Side-chain replacements in a nanobody against an OmpR family regulator

The target is a DNA-binding response regulator of the OmpR family from Alphaproteobacteria, possibly a single domain of it: MSAAALLLVVEDEPLILMELETALEDAGFQVLSAHDAKTAMRLYGERSADVRAVLTDIRLGNGPTGWDVARHARESVPTLPVVYVSGDSAGDWAVHGVPNSVMIPKPYAFAQIVTAVSTLMNAPDQLLTQPQN

The starting binder is a nanobody of 118 residues: QGQLVESGGGLVQPGGSLRLSCADAGDSFSNSFMAWYRQAPGKERELVARISVRGRIGYADFVKGRFTISRDNAKSTLYLQMNSLKPEDTAMYYCARVNSLRGGQAYWGQGTRVTVSA

In silico complex, binder last:
């Protein structure tokens, strides 16, 4: 659809989601947005061939969590880059986070998010999973 | 401290204008993404307009050039100029803030009521 890498971004607060979209689009990404885990997993299933990374809040209201979103995405792409954002402790990430993911604690600077996503997608391991240009 | 206070709502005839203000008593306004939302009775809250830290502006499709969001960092104040008001613009209007350096949570004002009726 475009040359820019597509990210799945999951955040239940609309203004925060829109500001994440803005920051990531300003950095050159395309963003596929969801307000909850169920929607995120459905959208991922529809677009899994195109999604290059997942950025998700852990707590997404009632129902499935960001842990569930990441695990779902990794079922089809086991090395898919994943960034979590959380108000919770690093202990939960150590137990529930998918391998080689990154967790950014709240509060965060939006520039941190952009840097984390960019770094994770450009790591040598990620080159093996990225679509051919 | 850190409170958002909306003002400027009221009753106006169709085609009229209102200017909403949102004063931020906090010390981080200039580093914050700001937005106006609205909620009509029985409907979900919806975005009206947003403005980034650097002044990038976005509007909901229904705005159609009728509203203008702006910010004055020296006064720590967000504005919404609403022109050509229609009955469907009747709602409670809320100011929202997300700090760009301490993100991950949105903060909301109490709202100001806008009523558009003949």
């Amino acid at each position: 659809m475009s040359a820019a890498a597509l990210l799945l971004v999951v955040e239940d607060e609309p203004l925060i989601l829109m500001e994440l979209e803005t920051a990531l689009e300003d950095a050159g990404f395309q963003v596929l947005s969801a307000h909850d885990a169920k929607t995120a997993m459905r959208l991922y299933g529809e677009r899994s061939a195109d999604v290059r990374a997942v950025l998700t809040d852990i707590r997404l209201g009632n129902g499935p969590t960001g842990w569930d979103v990441a695990r779902h995405a990794r079922e089809s792409v086991p090395t898919l880059p994943v960034v979590y954002v959380s108000g919770d402790s690093a202990g939960d990430w150590a137990v529930h986070g998918v391998p080689n993911s990154v967790m950014i604690p709240k509060p965060y600077a939006f520039a941190q998010i952009v840097t984390a996503v960019s770094t994770l997608m450009n790591a040598p391991d990620q080159l093996l999973t990225q679509p051919q240009n | 401290q850190g409170q958002l206070v909306e003002s400027g709502g009221g009753l106006v005839q169709p085609g009229g204008s209102l200017r909403l203000s949102c004063a931020d008593a906090g010390d981080s306004f200039s580093n914050s993404f700001m937005a106006w939302y609205r909620q009509a009775p029985g409907k979900e809250r919806e975005l009206v307009a947003r403005i980034s830290v650097r002044g990038r502006i976005g509007y909901a499709d229904f705005v159609k050039g009728r509203f203008t969001i702006s910010r004055d960092n020296a006064k720590s104040t967000l504005y919404l100029q609403m022109n050509s008001l229609k009955p469907e613009d009747t709602a409670m209007y809320y100011c929202a803030r997300v700090n760009s350096l301490r993100g991950g949570q949105a903060y909301w004002g109490q709202g100001t009521r806008v009523t558009v009726s003949a």

The target site combines helical residues (Pro14, Leu15, Ile16, Met18, Glu19, Thr22, Asp26 and Phe110) with loop residues (Glu13 and Lys106 through Ala109). Numbering is sequential along each chain and follows no antibody scheme. All structures and outcomes here are computed, not measured. The starting binder is the first running best.

1. Binder Val98, in CDR3, nestles against target Leu15, Ile16 and Phe110. Would V98F help or hurt the modelled interaction? Prediction: It hurts badly. The variant has no reliable placement on the target. Both side chains are hydrophobic, so the ring is probably too large for this space.

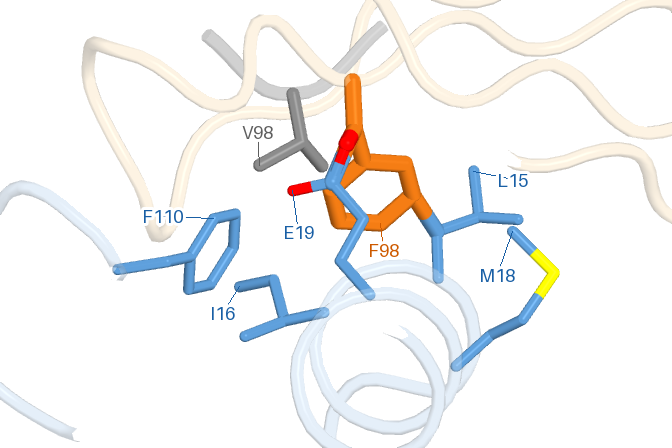
V98F near target Leu15, Ile16 and Phe110, with the old side chain gray, the new one orange and target residues blue. Dashes in these pictures mark polar contacts in a single prediction; some don't hold up in repeat predictions, and the text doesn't count them.

2. In CDR3, the backbone of Gly103 hydrogen-bonds to that of target Tyr108, and the backbone of Gly104 to target Lys106. What outcome would you anticipate from G103L/G104L? Prediction: A steep decline. No dependable complex emerges. The loop may need glycine's small size or flexibility, though the two replacements cannot be judged separately.

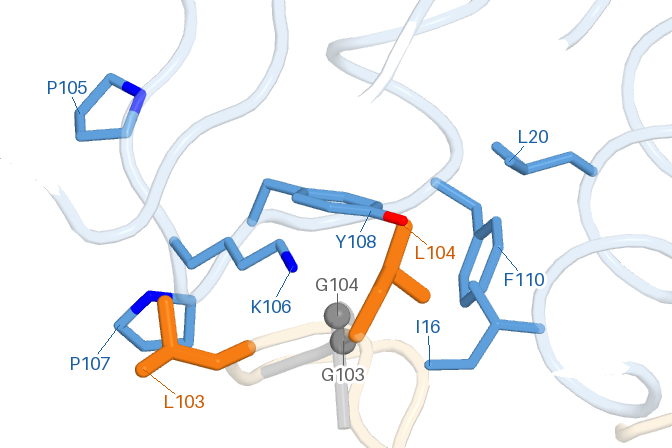
G103L/G104L laid onto the earlier design's pose, near target Lys106, Pro107 and Tyr108.

3. Arg54, in CDR2, forms a salt bridge with target Asp26. Which is expected to bind more tightly, the R54H variant or the running best? Prediction: Neither; they look equivalent, and Arg54 stays. His54 makes no lasting contact. The bridge seems dispensable, perhaps because binder Arg56 also pairs with target Asp26.

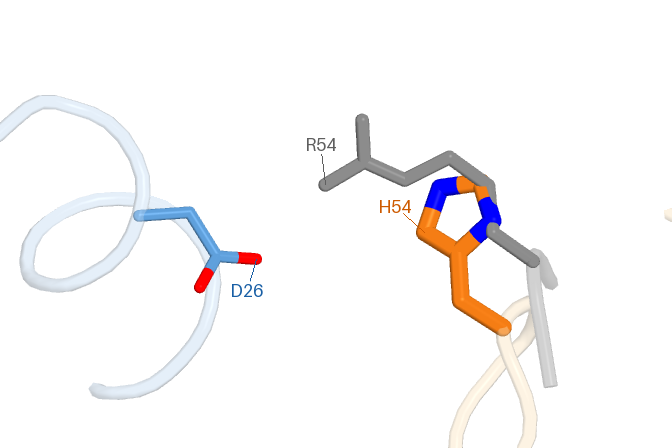
R54H shown with target Asp26.

4. Binder Ala35 rests on target Leu15, while binder Gln105 grazes target Ile16. Is A35S/Q105M enhancing, neutral or detrimental for predicted affinity? Prediction: Detrimental. The binder's position becomes uncertain. A hydroxyl may suit the leucine surface poorly, but the methionine could also be responsible.

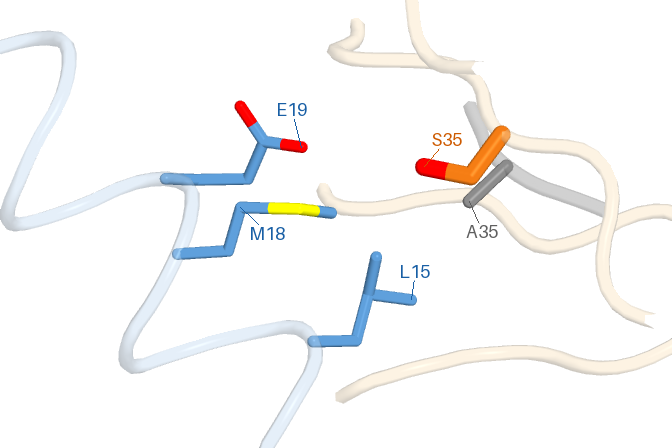
A35S near target Leu15, Met18 and Glu19.

5. Ser100, in CDR3, shares a backbone-to-backbone hydrogen bond with target Phe110. Does S100F enhance predicted binding? Prediction: No, it greatly reduces it. No trustworthy arrangement is found. A bulky ring may hinder the close approach of the two backbones.

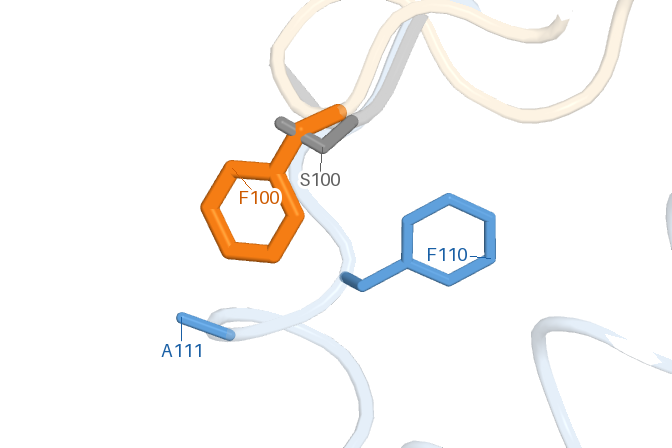
S100F near target Phe110 and Ala111.

6. Arg50, in CDR2, lies against target Met18 and hydrogen-bonds to Thr22; binder Gly103 bonds to the backbone of target Tyr108. Would R50K/G103D help or hurt the modelled interaction? Prediction: It hurts severely. The new contacts cannot be assigned reliably. Lysine keeps the charge but lacks arginine's reach, and aspartate may strain the loop; either could explain the loss.

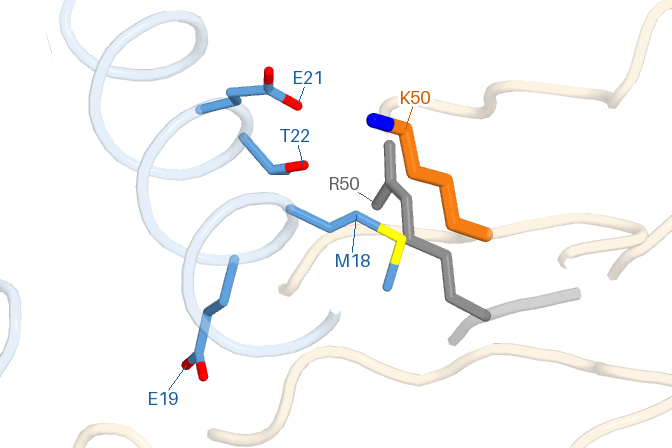
R50K near target Met18, Glu19 and Thr22.

7. Ser52, in CDR2, only brushes target Glu19. What outcome would you anticipate from S52T? Prediction: An improvement, and this variant becomes the running best. Thr52 touches that glutamate just as lightly, so the contacts do not explain the gain. Its branched side chain might steady the loop.

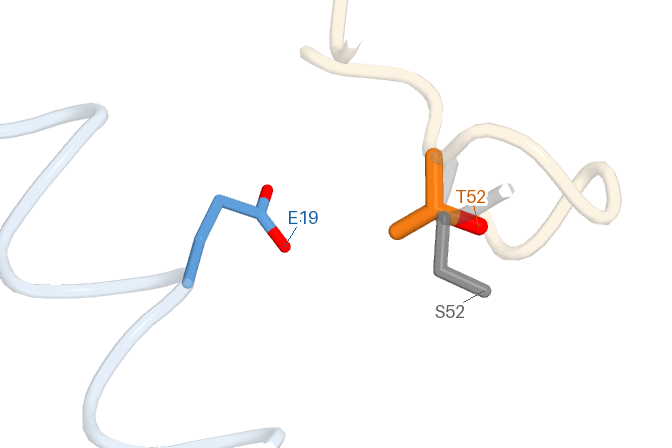
S52T shown with target Glu19.

8. In the running best, Arg54 now only grazes target Asp26, and Gly58, also in CDR2, has no stable contact. Which is expected to bind more tightly, the R54K/G58K variant or the running best? Prediction: The variant, by a wide margin, and both replacements are carried forward with S52T. Lys58 settles against target Met18, Lys54 makes no lasting contact, and binder Trp108 gains a hydrogen bond to target Glu13. Lysine's long hydrocarbon stem plausibly suits the methionine, though neither replacement is tested alone.

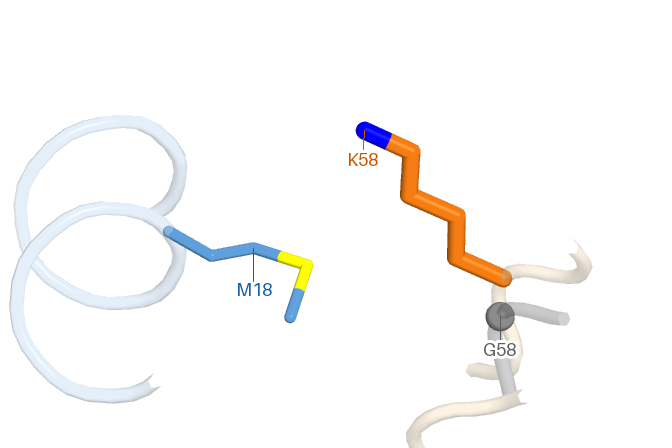
G58K shown with target Met18.

9. Binder Arg50 now lies along target Met18 and Glu19, with a salt bridge to Glu19 and a hydrogen bond to Thr22. Binder Asn99 skims target Phe110. How would you classify the effect of R50Y/N99F on predicted affinity? Prediction: Strongly detrimental. The variant finds no convincing fit. Losing arginine's charge pairing is a likely cause, although the added ring in CDR3 may contribute.

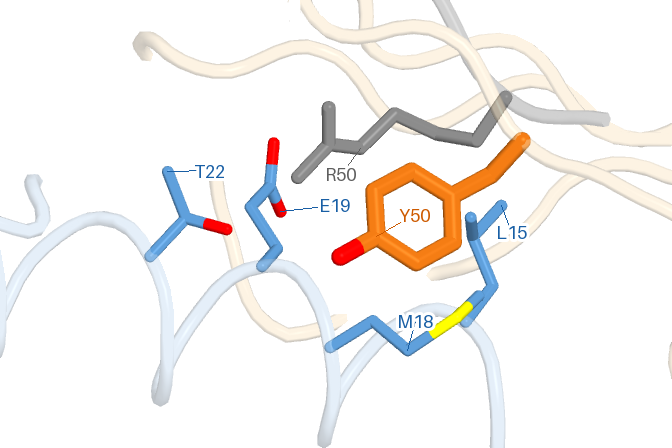
R50Y near target Met18, Glu19 and Thr22.

10. Binder Ser100 still holds target Phe110 through the backbone. Does S100L enhance predicted binding? Prediction: No, it reduces it. Leu100 keeps the bond and adds packing against target Glu19. However, among other shifts, binder Phe33 leaves target Phe110 for Leu15 and Met18, and binder Ala35 loses target Leu15. The extra bulk appears to disturb the surrounding fit.

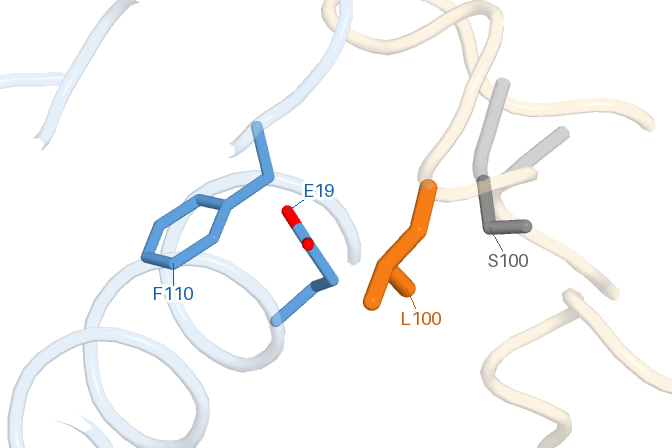
S100L near target Glu19 and Phe110.

11. Binder Arg50 engages target Met18, Glu19 and Thr22. Would R50S help or hurt the modelled interaction? Prediction: It hurts greatly. Ser50 scarcely reaches target Met18, and the salt bridge and hydrogen bond disappear. This lone replacement suggests that arginine's combination of length, charge and hydrogen bonding matters here.

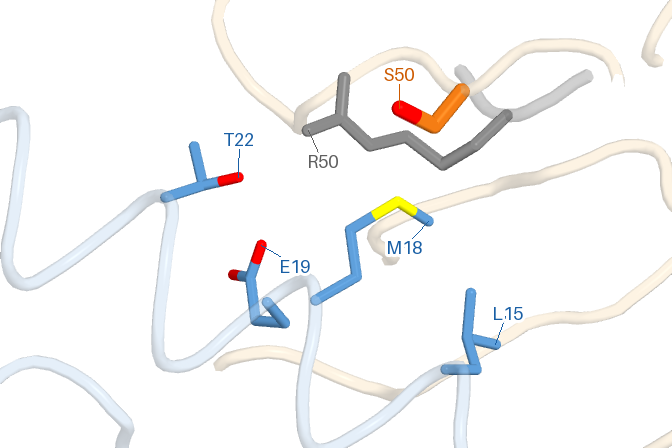
R50S near target Leu15, Met18, Glu19 and Thr22.

12. In CDR3, Gln105 lightly touches target Ile16, and Ala106 sits against target Glu13 and Ile16. What outcome would you anticipate from Q105L/A106K? Prediction: A large decline. No reliable complex forms in the model. Lysine could in principle pair with the glutamate, but it may not fit where alanine does; the leucine's share is unknown.

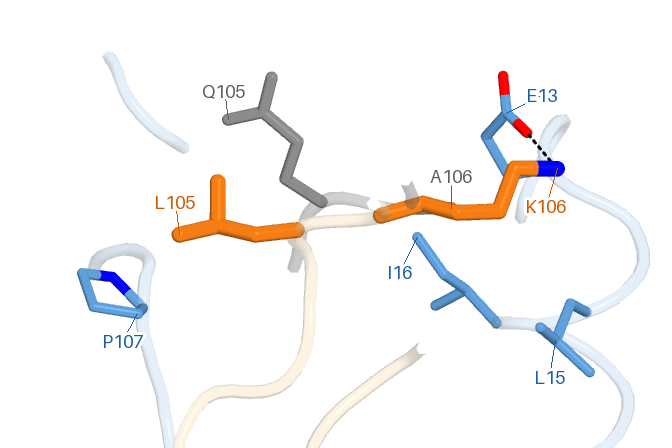
Q105L/A106K near target Glu13, Leu15, Ile16 and Pro107.

13. Ser28, in CDR1, has no persistent contact with the target. Which is expected to bind more tightly, the S28L variant or the running best? Prediction: The running best. Leu28 has no persistent contact either, so direct interactions do not explain the decline. The effect may be indirect, since binder Phe33 loses target Phe110 and binder Ala35 loses target Leu15 as the packing rearranges.

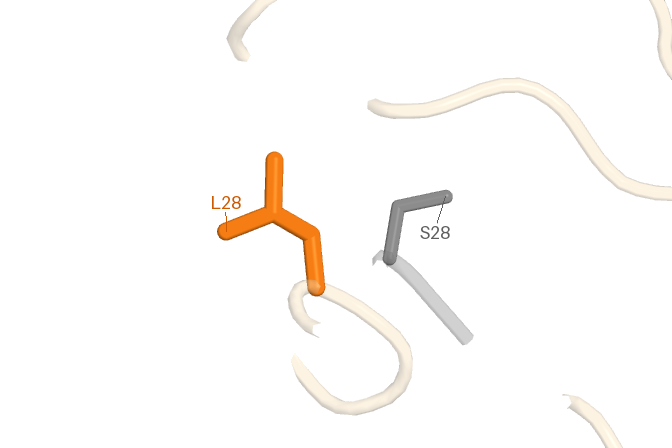
S28L, with no target residue close enough to be drawn.

14. Binder Ser100 bonds to the backbone of target Phe110, and binder Ala106 meets target Glu13 and Ile16. Is S100Y/A106L enhancing, neutral or detrimental for predicted affinity? Prediction: Highly detrimental. Tyr100 keeps the bond, leans on target Phe110 and adds a hydrogen bond to Glu19, while Leu106 also reaches target Leu15. Yet binder Phe33, Tyr37 and Leu47 lose target Phe110, Pro14 and Met18, respectively. Together, the larger side chains seem to displace established packing.

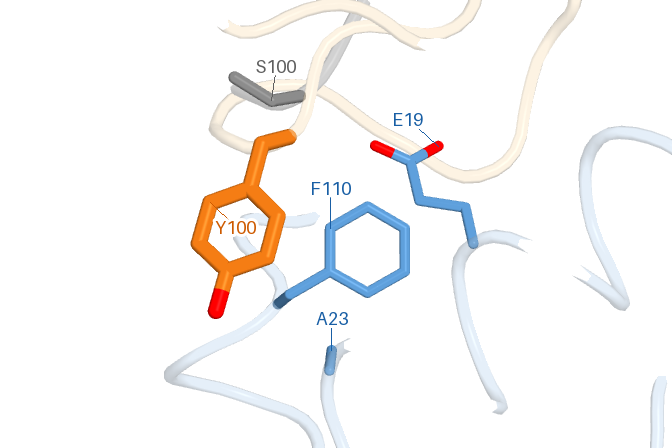
S100Y near target Glu19, Ala23 and Phe110.

15. Binder Gly103 pairs backbone to backbone with target Tyr108. Does G103Y enhance predicted binding? Prediction: No, it weakens it. Tyr103 retains that bond, hydrogen-bonds to target Glu19 and lies against target Glu19, Leu20, Tyr108 and Phe110. Meanwhile, binder Phe33, Tyr37 and Arg50 lose packing with target Phe110, Pro14 and Glu19, respectively. Making room for the ring probably costs more than its contacts return.

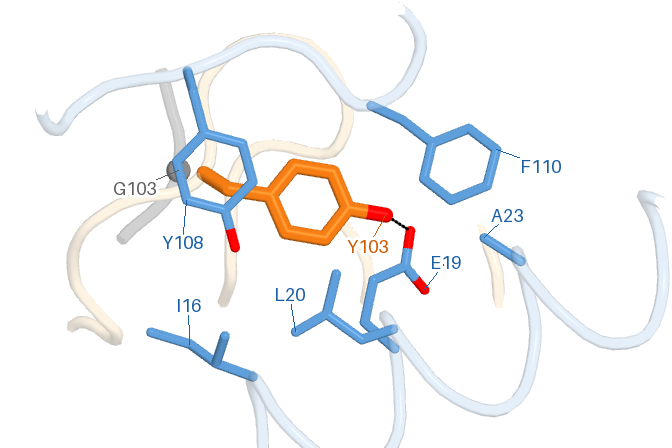
G103Y near target Glu19, Leu20, Tyr108 and Phe110.

16. Binder Gln105 brushes target Ile16, while binder Ala106 rests on target Glu13 and Ile16. Would Q105I/A106K help or hurt the modelled interaction? Prediction: It hurts badly. The binder cannot be placed with confidence. Lys106 is shared with trial 12, making it the natural suspect, but both variants also give up Gln105.

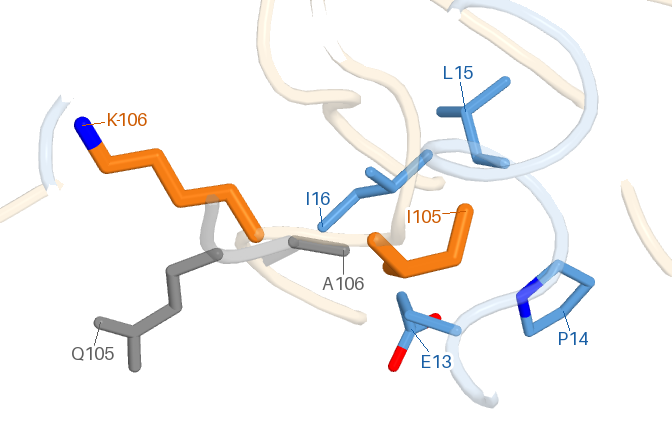
Q105I/A106K laid onto the earlier design's pose, near target Glu13, Pro14, Leu15 and Ile16.

17. Phe33, in CDR1, presses against target Glu19 and Phe110. What outcome would you anticipate from F33R? Prediction: A sharp decline. No well-defined complex results. A possible charge pair with the glutamate apparently cannot make up for the lost aromatic packing.

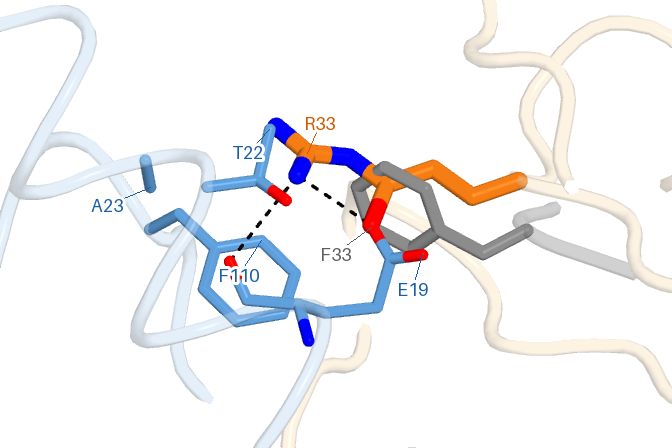
F33R near target Glu19, Thr22 and Phe110.

The best design overall is S52T/R54K/G58K, from trial 8. It ranks far above the start, and its interface is predicted with moderate confidence.

Its sequence is: QGQLVESGGGLVQPGGSLRLSCADAGDSFSNSFMAWYRQAPGKERELVARITVKGRIKYADFVKGRFTISRDNAKSTLYLQMNSLKPEDTAMYYCARVNSLRGGQAYWGQGTRVTVSA

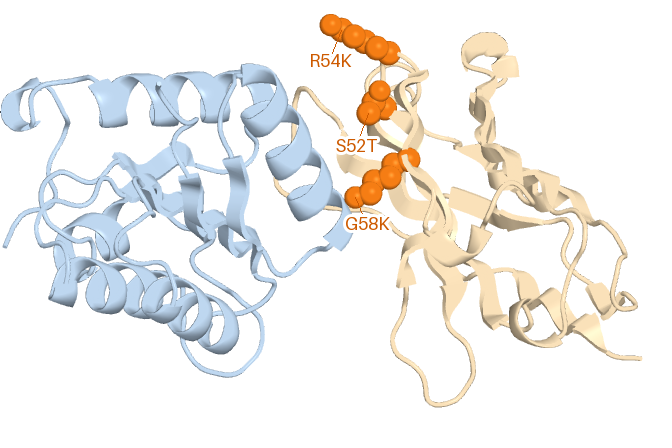
The whole final complex, with the target pale blue, the binder pale orange and the side chains that differ from the start as orange spheres.

Against this target, the predictions favor closely fitted hydrophobic side chains. An aromatic ring at binder position 33 meets target Phe110, and compact residues at binder positions 35, 98 and 106 cover target Leu15 and Ile16. Framework Tyr37, Leu47 and Trp108 add contacts, though no trial varies them.

In CDR2, the predictions favor arginine at 50 to span target Met18, Glu19 and Thr22, threonine at 52, and lysines at 54 and 58 as a pair, with Lys58 on target Met18. Binder Arg56 supplies the salt bridge to target Asp26.

In CDR3, they favor a small serine at 100 and glycines at 103 and 104, where the binder's backbone does the hydrogen bonding. The changes to avoid are removing binder Arg50 or Phe33, placing leucine at 28, and adding bulk at these close-fitting CDR3 positions, where even variants that gain contacts rank lower.